An antibody Fv against Shimazuella GTP cyclohydrolase

The target is GTP cyclohydrolase from Shimazuella: MFLAHLHYQRPFDVVQLHVEAHRSYLETLYASGKLIVSGPKMDKSGGIILFATTDRQEVEAIISKDPYYTLDLATYEVIEFNPVKYDAKFADLYL

The starting Fv, numbered sequentially along each chain, is: VH: EVKLVESGGGLVQPGGSLKLSCAASGITISDKSMSWVRQTPEKRLEWVAYINSFEGNTYYPDTVKGRFTISRDNAKNSLYLQMSSLRSEDTAMYYCARITTSPELTYDANVWGAGTTVTVSS VL: DIQMTQSPSSLSASLGGKVTITCKASQDVKNALAWYQHKPGKGPRLLIQYASTLAPDIPSRFTGSGSGRDYSFSISNLEPEDIAIYYCLQSYSAFTFGGGTQLEIK

Here is the predicted structure of the unmutated complex.
Amino acid sequence: MFLAHLHYQRPFDVVQLHVEAHRSYLETLYASGKLIVSGPKMDKSGGIILFATTDRQEVEAIISKDPYYTLDLATYEVIEFNPVKYDAKFADLYL
Amino acid sequence: EVKLVESGGGLVQPGGSLKLSCAASGITISDKSMSWVRQTPEKRLEWVAYINSFEGNTYYPDTVKGRFTISRDNAKNSLYLQMSSLRSEDTAMYYCARITTSPELTYDANVWGAGTTVTVSS
Amino acid sequence: DIQMTQSPSSLSASLGGKVTITCKASQDVKNALAWYQHKPGKGPRLLIQYASTLAPDIPSRFTGSGSGRDYSFSISNLEPEDIAIYYCLQSYSAFTFGGGTQLEIK
Repeated sequence: MFLAHLHYQRPFDVVQLHVEAHRSYLETLYASGKLIVSGPKMDKSGGIILFATTDRQEVEAIISKDPYYTLDLATYEVIEFNPVKYDAKFADLYL
Repeated sequence: EVKLVESGGGLVQPGGSLKLSCAASGITISDKSMSWVRQTPEKRLEWVAYINSFEGNTYYPDTVKGRFTISRDNAKNSLYLQMSSLRSEDTAMYYCARITTSPELTYDANVWGAGTTVTVSS
Repeated sequence: DIQMTQSPSSLSASLGGKVTITCKASQDVKNALAWYQHKPGKGPRLLIQYASTLAPDIPSRFTGSGSGRDYSFSISNLEPEDIAIYYCLQSYSAFTFGGGTQLEIK
């Protein structure tokens, strides 16, 4: 399972000009079942994306097309982890 | 059909104030990024205010920062530009605009009104 | 601040012909570049987004290309309706328009 930790590289005033573009792109990924949850960090320093896909090449392809990536607004730290425990409400997301 | 209709333009003296309005129909502006853009008498286009679709954060170029305030009224589906400390160089046609930076376009992605004229003159 | 240098400032061409307009940015704008058409009494109209993506309902005789700092916009098969001012817009850092190009058709 993959998580991206986004770090803004430009002032938030500039990043905010592209938030709608970023969210519209993410909506297409939710519609195709590629994302589980995403959102900005409360301190406005970046964001988090939790991926439904388990293919690292697909995660990298998704990131490469994100307006926040293509416009140098954020860097992405991709973390792979094994979800050995999860609440029963999320069983269908993983199984 | 998406339409943006500006109003509130007119003649104002230097140092004065004016509030522009933009009535939207065919879209719900509360979840949209919206802008004000002006065309000067020299036919230059200048972006002057932005309000985003997320928490309503605003952004202004230095030329108007501190003098102009963008806001919206979601109940009236309307966008506003409060202008103060007006100068002769603020004379322009003012457009209510939907500008997106999304690589994927929809028919409502880049819609502009026909504008309202502001003249700042003694 | 990113400057956009648009050339030429004015242009005259024949019906059915082809014209090309250029914009040069003061820095790489990562294809965050749009082309607009503006006619008197109307608001600007988006023609091309992201350097080369045609906006909805815009005829394919409008084309855009370029990357980095150098962008081009062309109109083929010119029609009387194409008389307008054309602008580029960068959206990489804030919003900056080019100076505009007045198109005339003889």

All structures and binding outcomes here are computed predictions, and none has been checked by experiment.

The first variant, heavy-chain Tyr50Arg with light-chain Ser91Ala, is predicted to bind about as well as its parent, the starting Fv. Tyr50 lies against target Gln16 and Leu17 and hydrogen-bonds to their backbone, whereas arginine holds only Leu17. Light-chain residue 91 bonds to target His18 through its backbone, so alanine serves as serine does. Gains around target Leu71 and Asp72 may offset the heavy-chain losses. The parent stays.

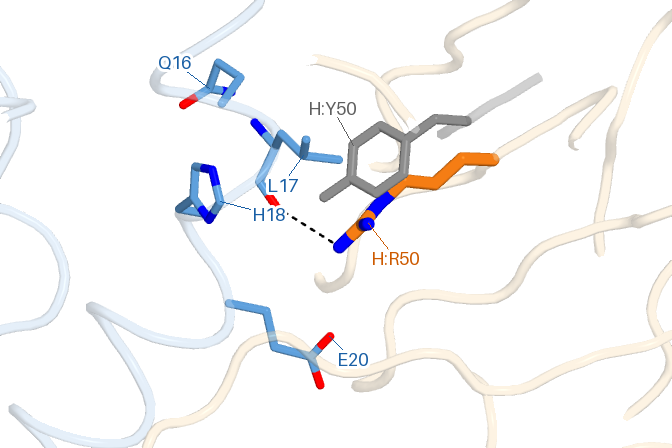
Heavy-chain Tyr50Arg beside target Gln16, Leu17, His18 and Glu20, with the old side chain gray, the new one orange and target residues blue. The close-ups each come from a single predicted structure, whose polar contacts are dashed; some don't hold up in repeat predictions, and the text doesn't count them.

Heavy-chain Tyr50Phe with light-chain Phe95Glu is predicted to bind far worse. The variant cannot be placed reliably on the target, so any explanation rests on the parent. Phenylalanine lacks the hydroxyl that reaches the backbone of target Gln16 and Leu17, and glutamate would bring a charge near the nonpolar Leu17 side chain. Either could be costly, and neither is kept.

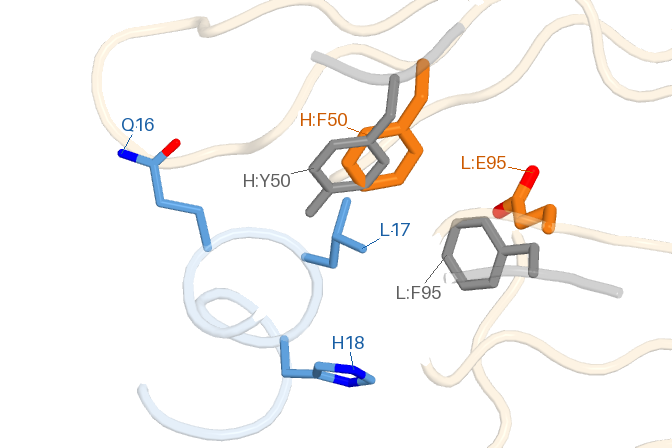
Heavy-chain Tyr50Phe and light-chain Phe95Glu with target Gln16, Leu17 and His18.

Pairing heavy-chain Ser33Pro with light-chain Tyr92Arg is expected to hurt. Ser33 hydrogen-bonds to target Glu20 through both backbone and side chain, while proline, with neither an amide hydrogen nor a hydroxyl, merely rests against it. Arg92 forms a salt bridge with target Asp72 but gives up the tyrosine's contacts with target Arg10. The new charge pair apparently does not cover the losses, and the variant is dropped.

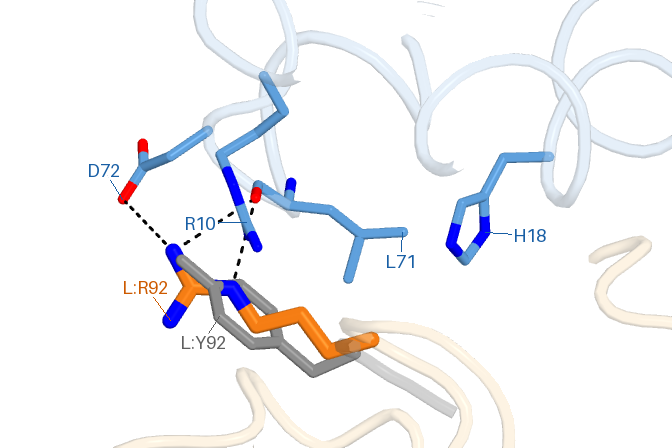
Light-chain Tyr92Arg with target Arg10, His18, Leu71 and Asp72.

Heavy-chain Asp31Lys leaves predicted binding essentially unchanged. Both residues only graze target Glu20 from CDR-H1, which probably explains why reversing the charge matters so little. The parent keeps its aspartate.

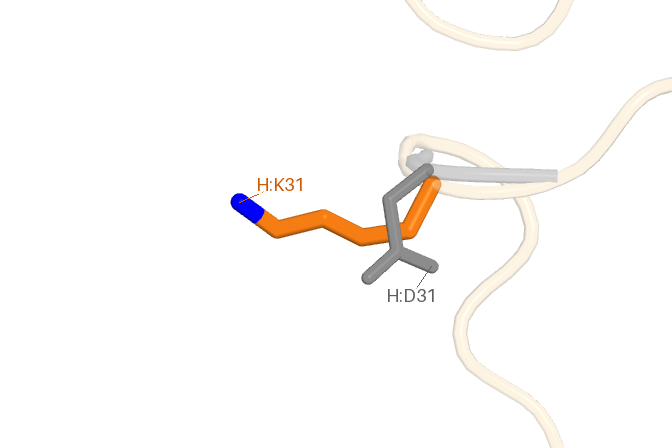
Heavy-chain Asp31Lys, with no target residue near enough to be drawn.

With heavy-chain Ser33Ala and light-chain Lys30Asp, the Fv is predicted to bind far worse, and no dependable model of the complex emerges. Judging from the parent, alanine removes the hydroxyl that bonds to target Glu20, while aspartate replaces the salt bridge to target Asp72 with a meeting of like charges. Both acidic target residues would lose a partner, though the effects cannot be separated. The swaps are discarded.

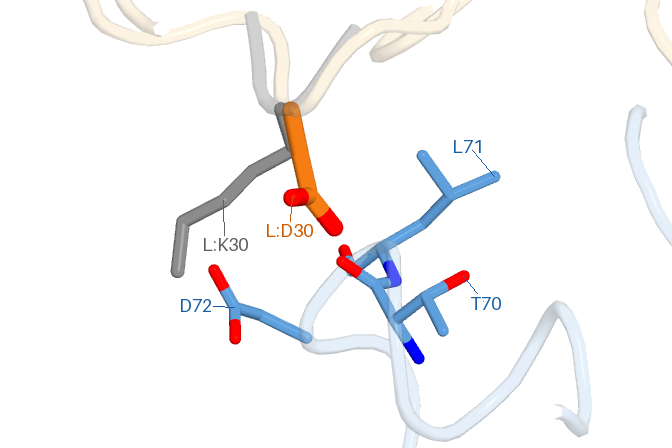
Light-chain Lys30Asp, laid onto the parent's pose, with target Thr70, Leu71 and Asp72.

Heavy-chain Glu104Arg with light-chain Lys30Pro is expected to hurt severely, again leaving the binding geometry uncertain. In the parent, Glu104 only brushes target Thr28, whereas Lys30 pairs with target Asp72. Proline cannot make that salt bridge and may distort CDR-L1, making it the likelier cause, although the arginine may contribute. The parent stands.

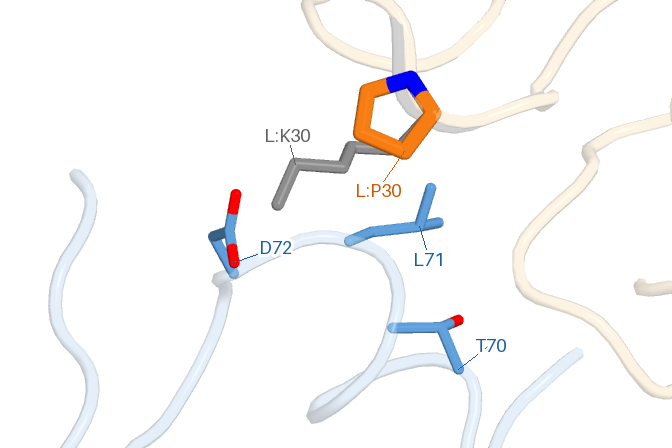
Light-chain Lys30Pro, superimposed on the parent's pose, near target Thr70, Leu71 and Asp72.

Heavy-chain Asn57Asp is predicted to bind better. The asparagine in CDR-H2 sits loosely near target Phe12, Gln16 and Lys44. Aspartate has nearly the same shape, but it forms a salt bridge with Lys44 and settles against Phe12. Elsewhere, target Leu17 gains a backbone hydrogen bond from heavy-chain Thr101 and a contact with light-chain Phe95. The gain belongs to this swap alone, most plausibly through charge pairing, and the variant becomes the parent.

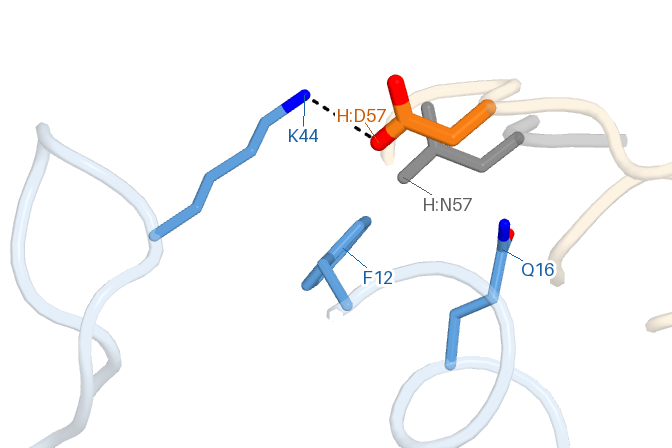
Heavy-chain Asn57Asp with target Phe12, Gln16 and Lys44.

Adding heavy-chain Ser102Asp and light-chain Ala94Pro is expected to hurt. Locally both look useful: Asp102 keeps the contact with target Ala21 and adds a hydrogen bond to target Ser24, while Pro94 closes in on target Leu17. However, heavy-chain Tyr50, Asp57 and Tyr59 lose their packing against target Gln16, Phe12 and Leu17, respectively. That loosening of CDR-H2 seems to outweigh the gains, and the parent is retained.

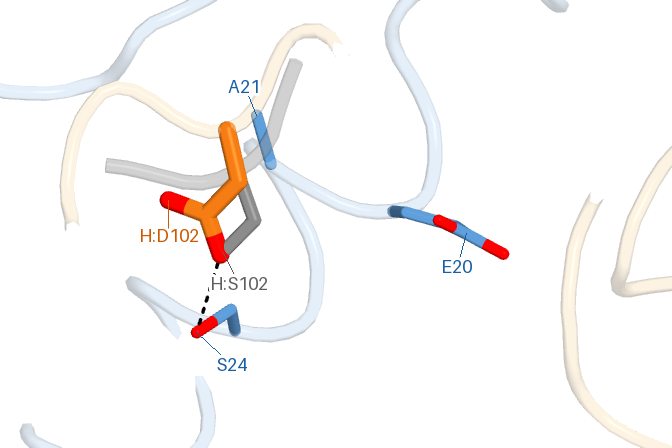
Heavy-chain Ser102Asp with target Glu20, Ala21 and Ser24.

The variant carrying heavy-chain Ser53Lys and light-chain Phe95Leu is predicted to bind worse. Lysine lies against target Glu20 as serine does, without forming a salt bridge. The smaller Leu95 loses hold of target Leu17, although heavy-chain Trp47 now meets that residue, and heavy-chain Asn52 loses its hydrogen bond to target Gln16. Either loss may matter, and the pair is set aside.

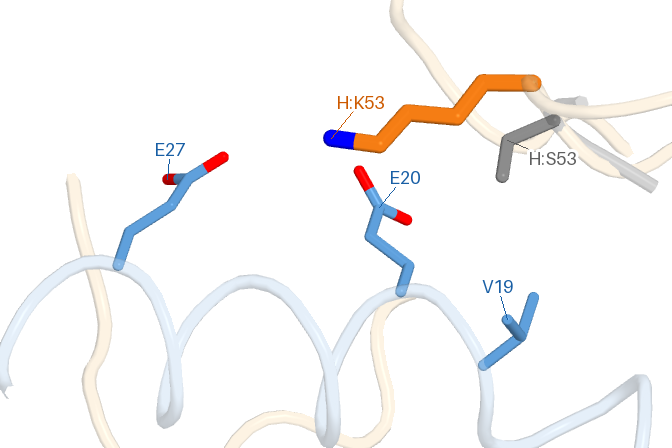
Heavy-chain Ser53Lys with target Val19, Glu20 and Glu27.

On its own, heavy-chain Phe54Val is expected to hurt. The ring reaches target Pro40 on a strand, whereas the short, branched valine touches target Arg23 on the helix. Target Gln16 also loses its hydrogen bonds with heavy-chain Tyr50 and Asn52, which suggests that the larger side chain helps seat the whole of CDR-H2. Phenylalanine stays.

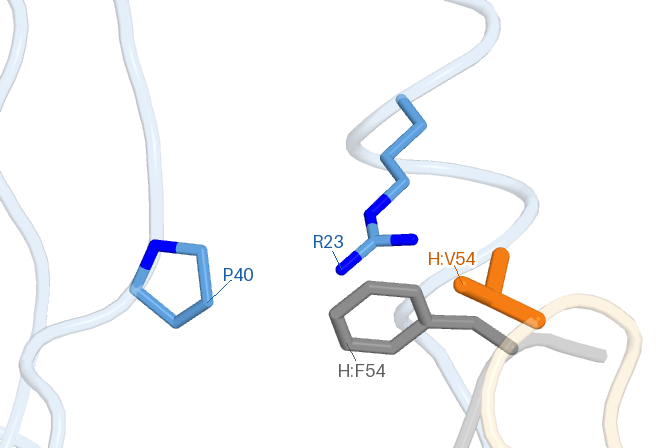
Heavy-chain Phe54Val with target Arg23 and Pro40.

Heavy-chain Tyr50Arg with light-chain Ala94Pro is predicted to bind worse. Arginine keeps target Leu17 but releases Gln16, and proline, like alanine, only skims Leu17. Heavy-chain Asn52 loses its bond to target Gln16, and heavy-chain Asp57 parts from target Phe12 and Lys44. Since Arg50 is tolerated in the first variant, the cost may come from the proline or from disturbing the Asp57 contacts that the starting Fv lacks. Neither swap is adopted here.

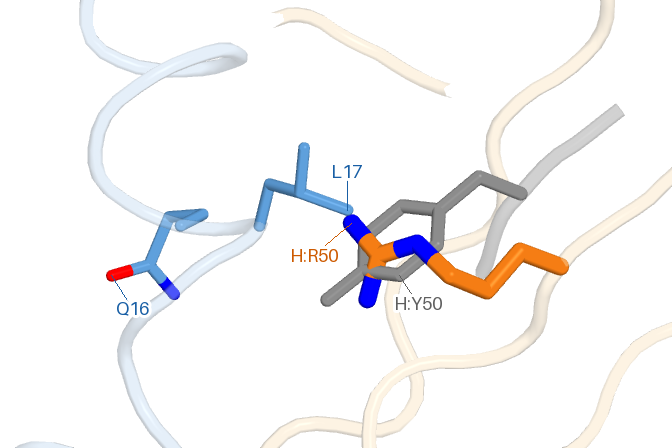
Heavy-chain Tyr50Arg with target Gln16 and Leu17.

Heavy-chain Ser102Gly/Glu104Ser makes little difference to predicted binding. Glycine loosens the contact with target Ala21, and Ser104 loses the glutamate's glancing approach to target Ser24 and Thr28. The replaced CDR-H3 side chains appear to contribute little, and the parent remains.

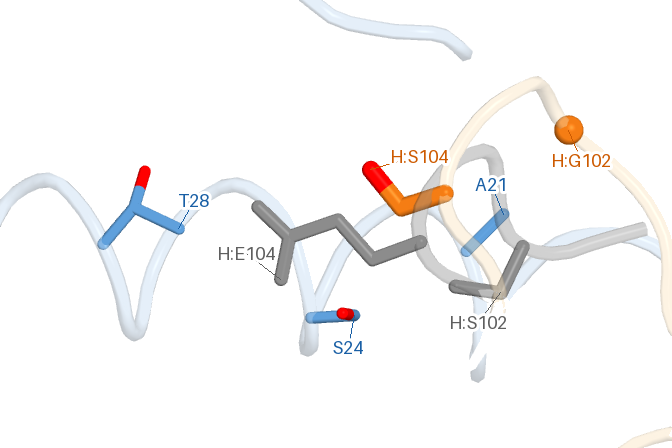
Heavy-chain Ser102Gly/Glu104Ser with target Ala21, Ser24 and Thr28.

Combining heavy-chain Asp57Thr with light-chain Tyr92Leu is expected to hurt. Threonine forfeits the salt bridge to target Lys44 and the contact with Phe12, and the neighboring hold on target Gln16 slackens. Leucine still covers target Leu71 and also meets Arg10 and His18. The contacts point to the missing aspartate, in keeping with the Asn57Asp result, but do not clear the leucine. Both swaps are dropped.

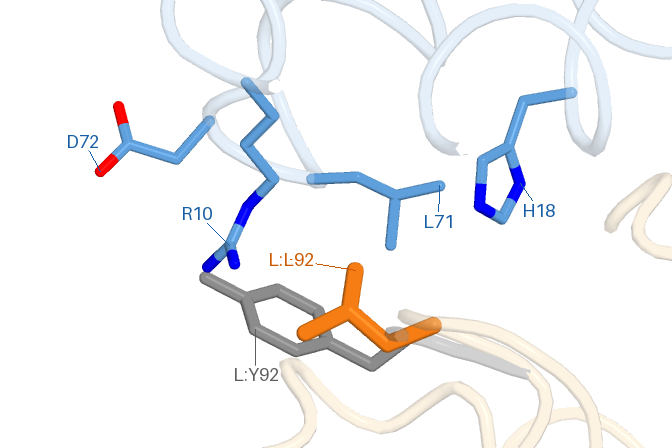
Light-chain Tyr92Leu with target Arg10, His18, Leu71 and Asp72.

Light-chain Ala32Val/Ser91Gln is expected to help. Ala32 makes no lasting contact, whereas the bulkier valine reaches target His18 and Leu71. Gln91 loses the backbone hydrogen bond to His18 and stays at the fringe of the interface. Filling a gap with nonpolar bulk is the simplest explanation, though neither swap is tested alone. Both pass into the new parent.

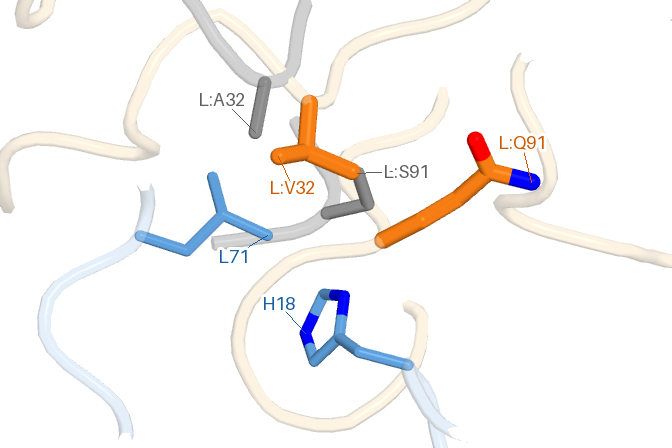
Light-chain Ala32Val/Ser91Gln with target His18 and Leu71.

Heavy-chain Asn52Tyr with light-chain Tyr92Trp is predicted to bind worse. Tyr52 trades a hydrogen bond to target Gln16 for packing across Phe12, Gln16 and Val19. Trp92 still bonds to target His18 and the Leu71 backbone, but it only leans on target Arg10, where tyrosine hydrogen-bonds, and it leaves Leu73. Heavy-chain residues 57 to 59 also shed contacts. Larger rings seem a poor exchange for well-placed polar groups, and the parent is unchanged.

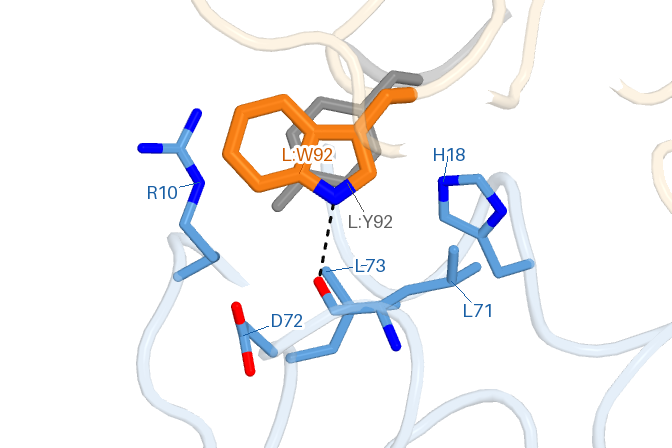
Light-chain Tyr92Trp with target Arg10, His18, Leu71, Asp72 and Leu73.

Together, heavy-chain Ser53Arg and light-chain Tyr92Phe are expected to hurt. Arginine, like lysine before it, touches target Glu20 without forming a salt bridge, and the parent's bridge between heavy-chain Glu55 and target Arg23 disappears. Phe92 loses the hydrogen bonds to target Arg10 and the Leu71 backbone. This suggests a role for the tyrosine hydroxyl, although the arginine may share the blame. The variant is not kept.

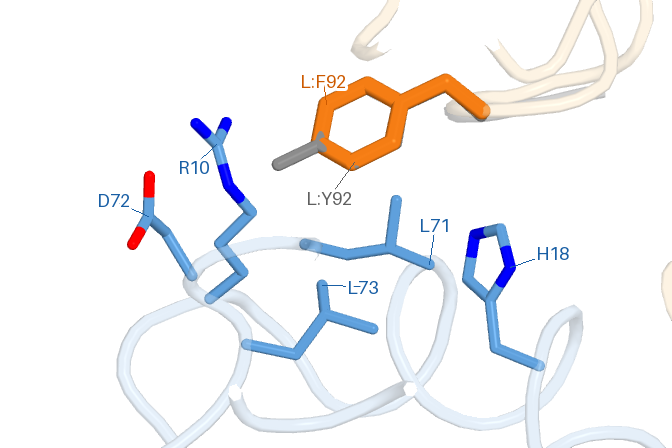
Light-chain Tyr92Phe with target Arg10, His18, Leu71, Asp72 and Leu73.

Heavy-chain Ser102Asp with light-chain Ala94Pro, made on the current parent, is predicted to bind better. Asp102 keeps the serine's contact with target Glu20, adds Ala21 and hydrogen-bonds to Ser24, while Pro94 lies lightly near target Asp13, Val14 and Leu17. Heavy-chain Trp47 gains target Leu17 and heavy-chain Thr101 engages target His18, although heavy-chain Glu55, Thr58 and Tyr59 lose contacts.

The same pair is unfavorable on the earlier parent, but here heavy-chain Tyr50 and Asp57 stay packed against target Gln16 and Phe12. The parents differ only by light-chain Ala32Val/Ser91Gln, which presumably lets the interface accommodate the pair. This variant becomes the parent.

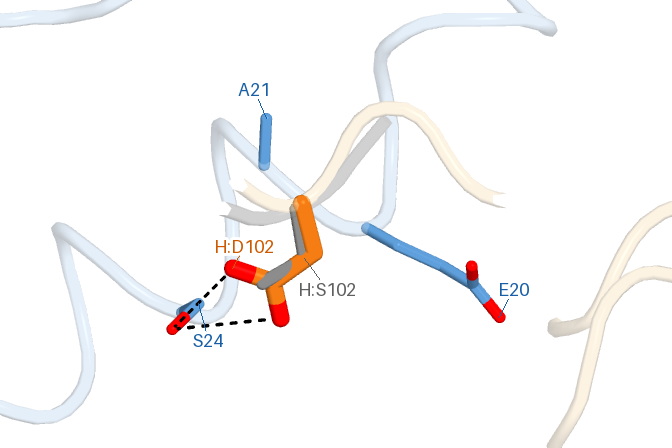
Heavy-chain Ser102Asp beside target Glu20, Ala21 and Ser24.

Heavy-chain Asp102Lys with light-chain Lys30Phe is predicted to bind far worse. Lys102 touches target Ser24 without hydrogen-bonding to it, and Phe30 lies over target Leu71 and Asp72 with no charge to offer the aspartate. Heavy-chain Thr101 also loses its bond to the target Leu17 backbone. Since glycine at position 102 is tolerated earlier and every variant lacking Lys30 fares badly, the broken salt bridge is the stronger suspect. Neither swap is kept.

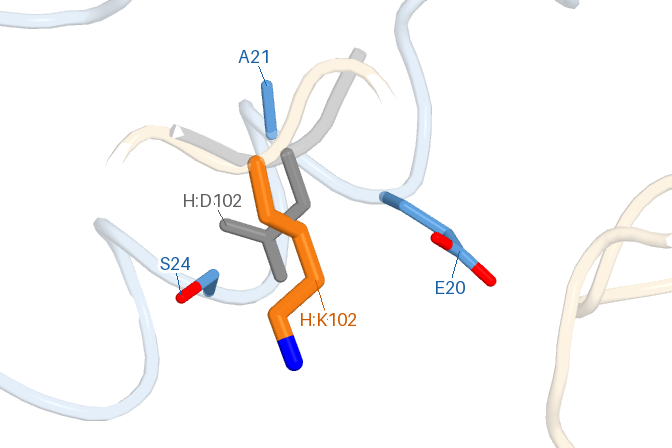
Heavy-chain Asp102Lys with target Glu20, Ala21 and Ser24.

The best design overall carries heavy-chain Asn57Asp/Ser102Asp and light-chain Ala32Val/Ser91Gln/Ala94Pro. It is predicted to bind far better than the starting Fv, and its interface is modelled with confidence.

Its sequence is: VH: EVKLVESGGGLVQPGGSLKLSCAASGITISDKSMSWVRQTPEKRLEWVAYINSFEGDTYYPDTVKGRFTISRDNAKNSLYLQMSSLRSEDTAMYYCARITTDPELTYDANVWGAGTTVTVSS VL: DIQMTQSPSSLSASLGGKVTITCKASQDVKNVLAWYQHKPGKGPRLLIQYASTLAPDIPSRFTGSGSGRDYSFSISNLEPEDIAIYYCLQQYSPFTFGGGTQLEIK

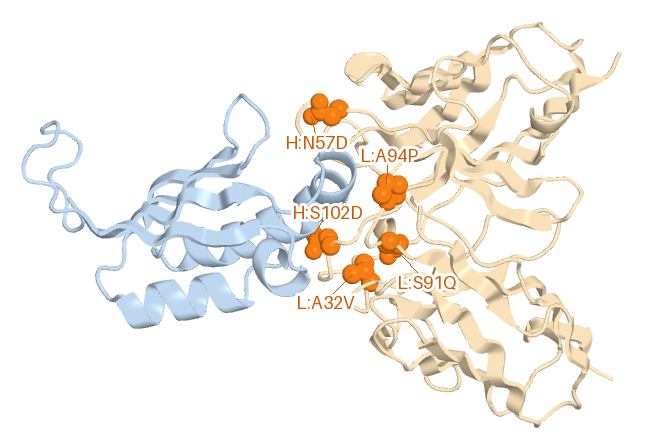
The whole final complex, with the target pale blue, the binder pale orange and the side chains that differ from the start as orange spheres.

The predictions favor a binder that grips the helical stretch from target Phe12 to Ser24 and pairs with charges on the flanking loops. Heavy-chain position 57 is best served by aspartate facing target Lys44, the only gain traced to a single swap. Light-chain position 30 appears to need its lysine facing target Asp72, though every replacement comes with a second swap.

Along the helix, the favored design surrounds target Glu20 with the hydroxyl-bearing heavy-chain Ser33, Ser53 and Thr100 and the charge of heavy-chain Arg98. Heavy-chain Tyr50 and Asn52 hydrogen-bond to target Gln16, apparently supported by the ring of heavy-chain Phe54. Target Leu17 takes aromatic cover from heavy-chain Trp47 and Tyr50 and light-chain Phe95. Near target Leu71, the models favor a compact nonpolar residue at light-chain 32 and a tyrosine, able both to pack and to hydrogen-bond, at light-chain 92. Aspartate at heavy-chain 102 reaches target Ser24, but its pairing with light-chain Pro94 is expected to help only with light-chain Val32 and Gln91 in place.

The predictions argue against removing either flanking salt bridge or shrinking heavy-chain Phe54. Less certainly, because the swaps come in pairs, they disfavor replacing heavy-chain Ser33, light-chain Tyr92 or light-chain Phe95, putting a large ring at heavy-chain 52, or placing a long basic residue at heavy-chain 53. An added contact seems worthwhile on this target chiefly when the surrounding hydrogen bonds, charge pairs and packing largely survive it.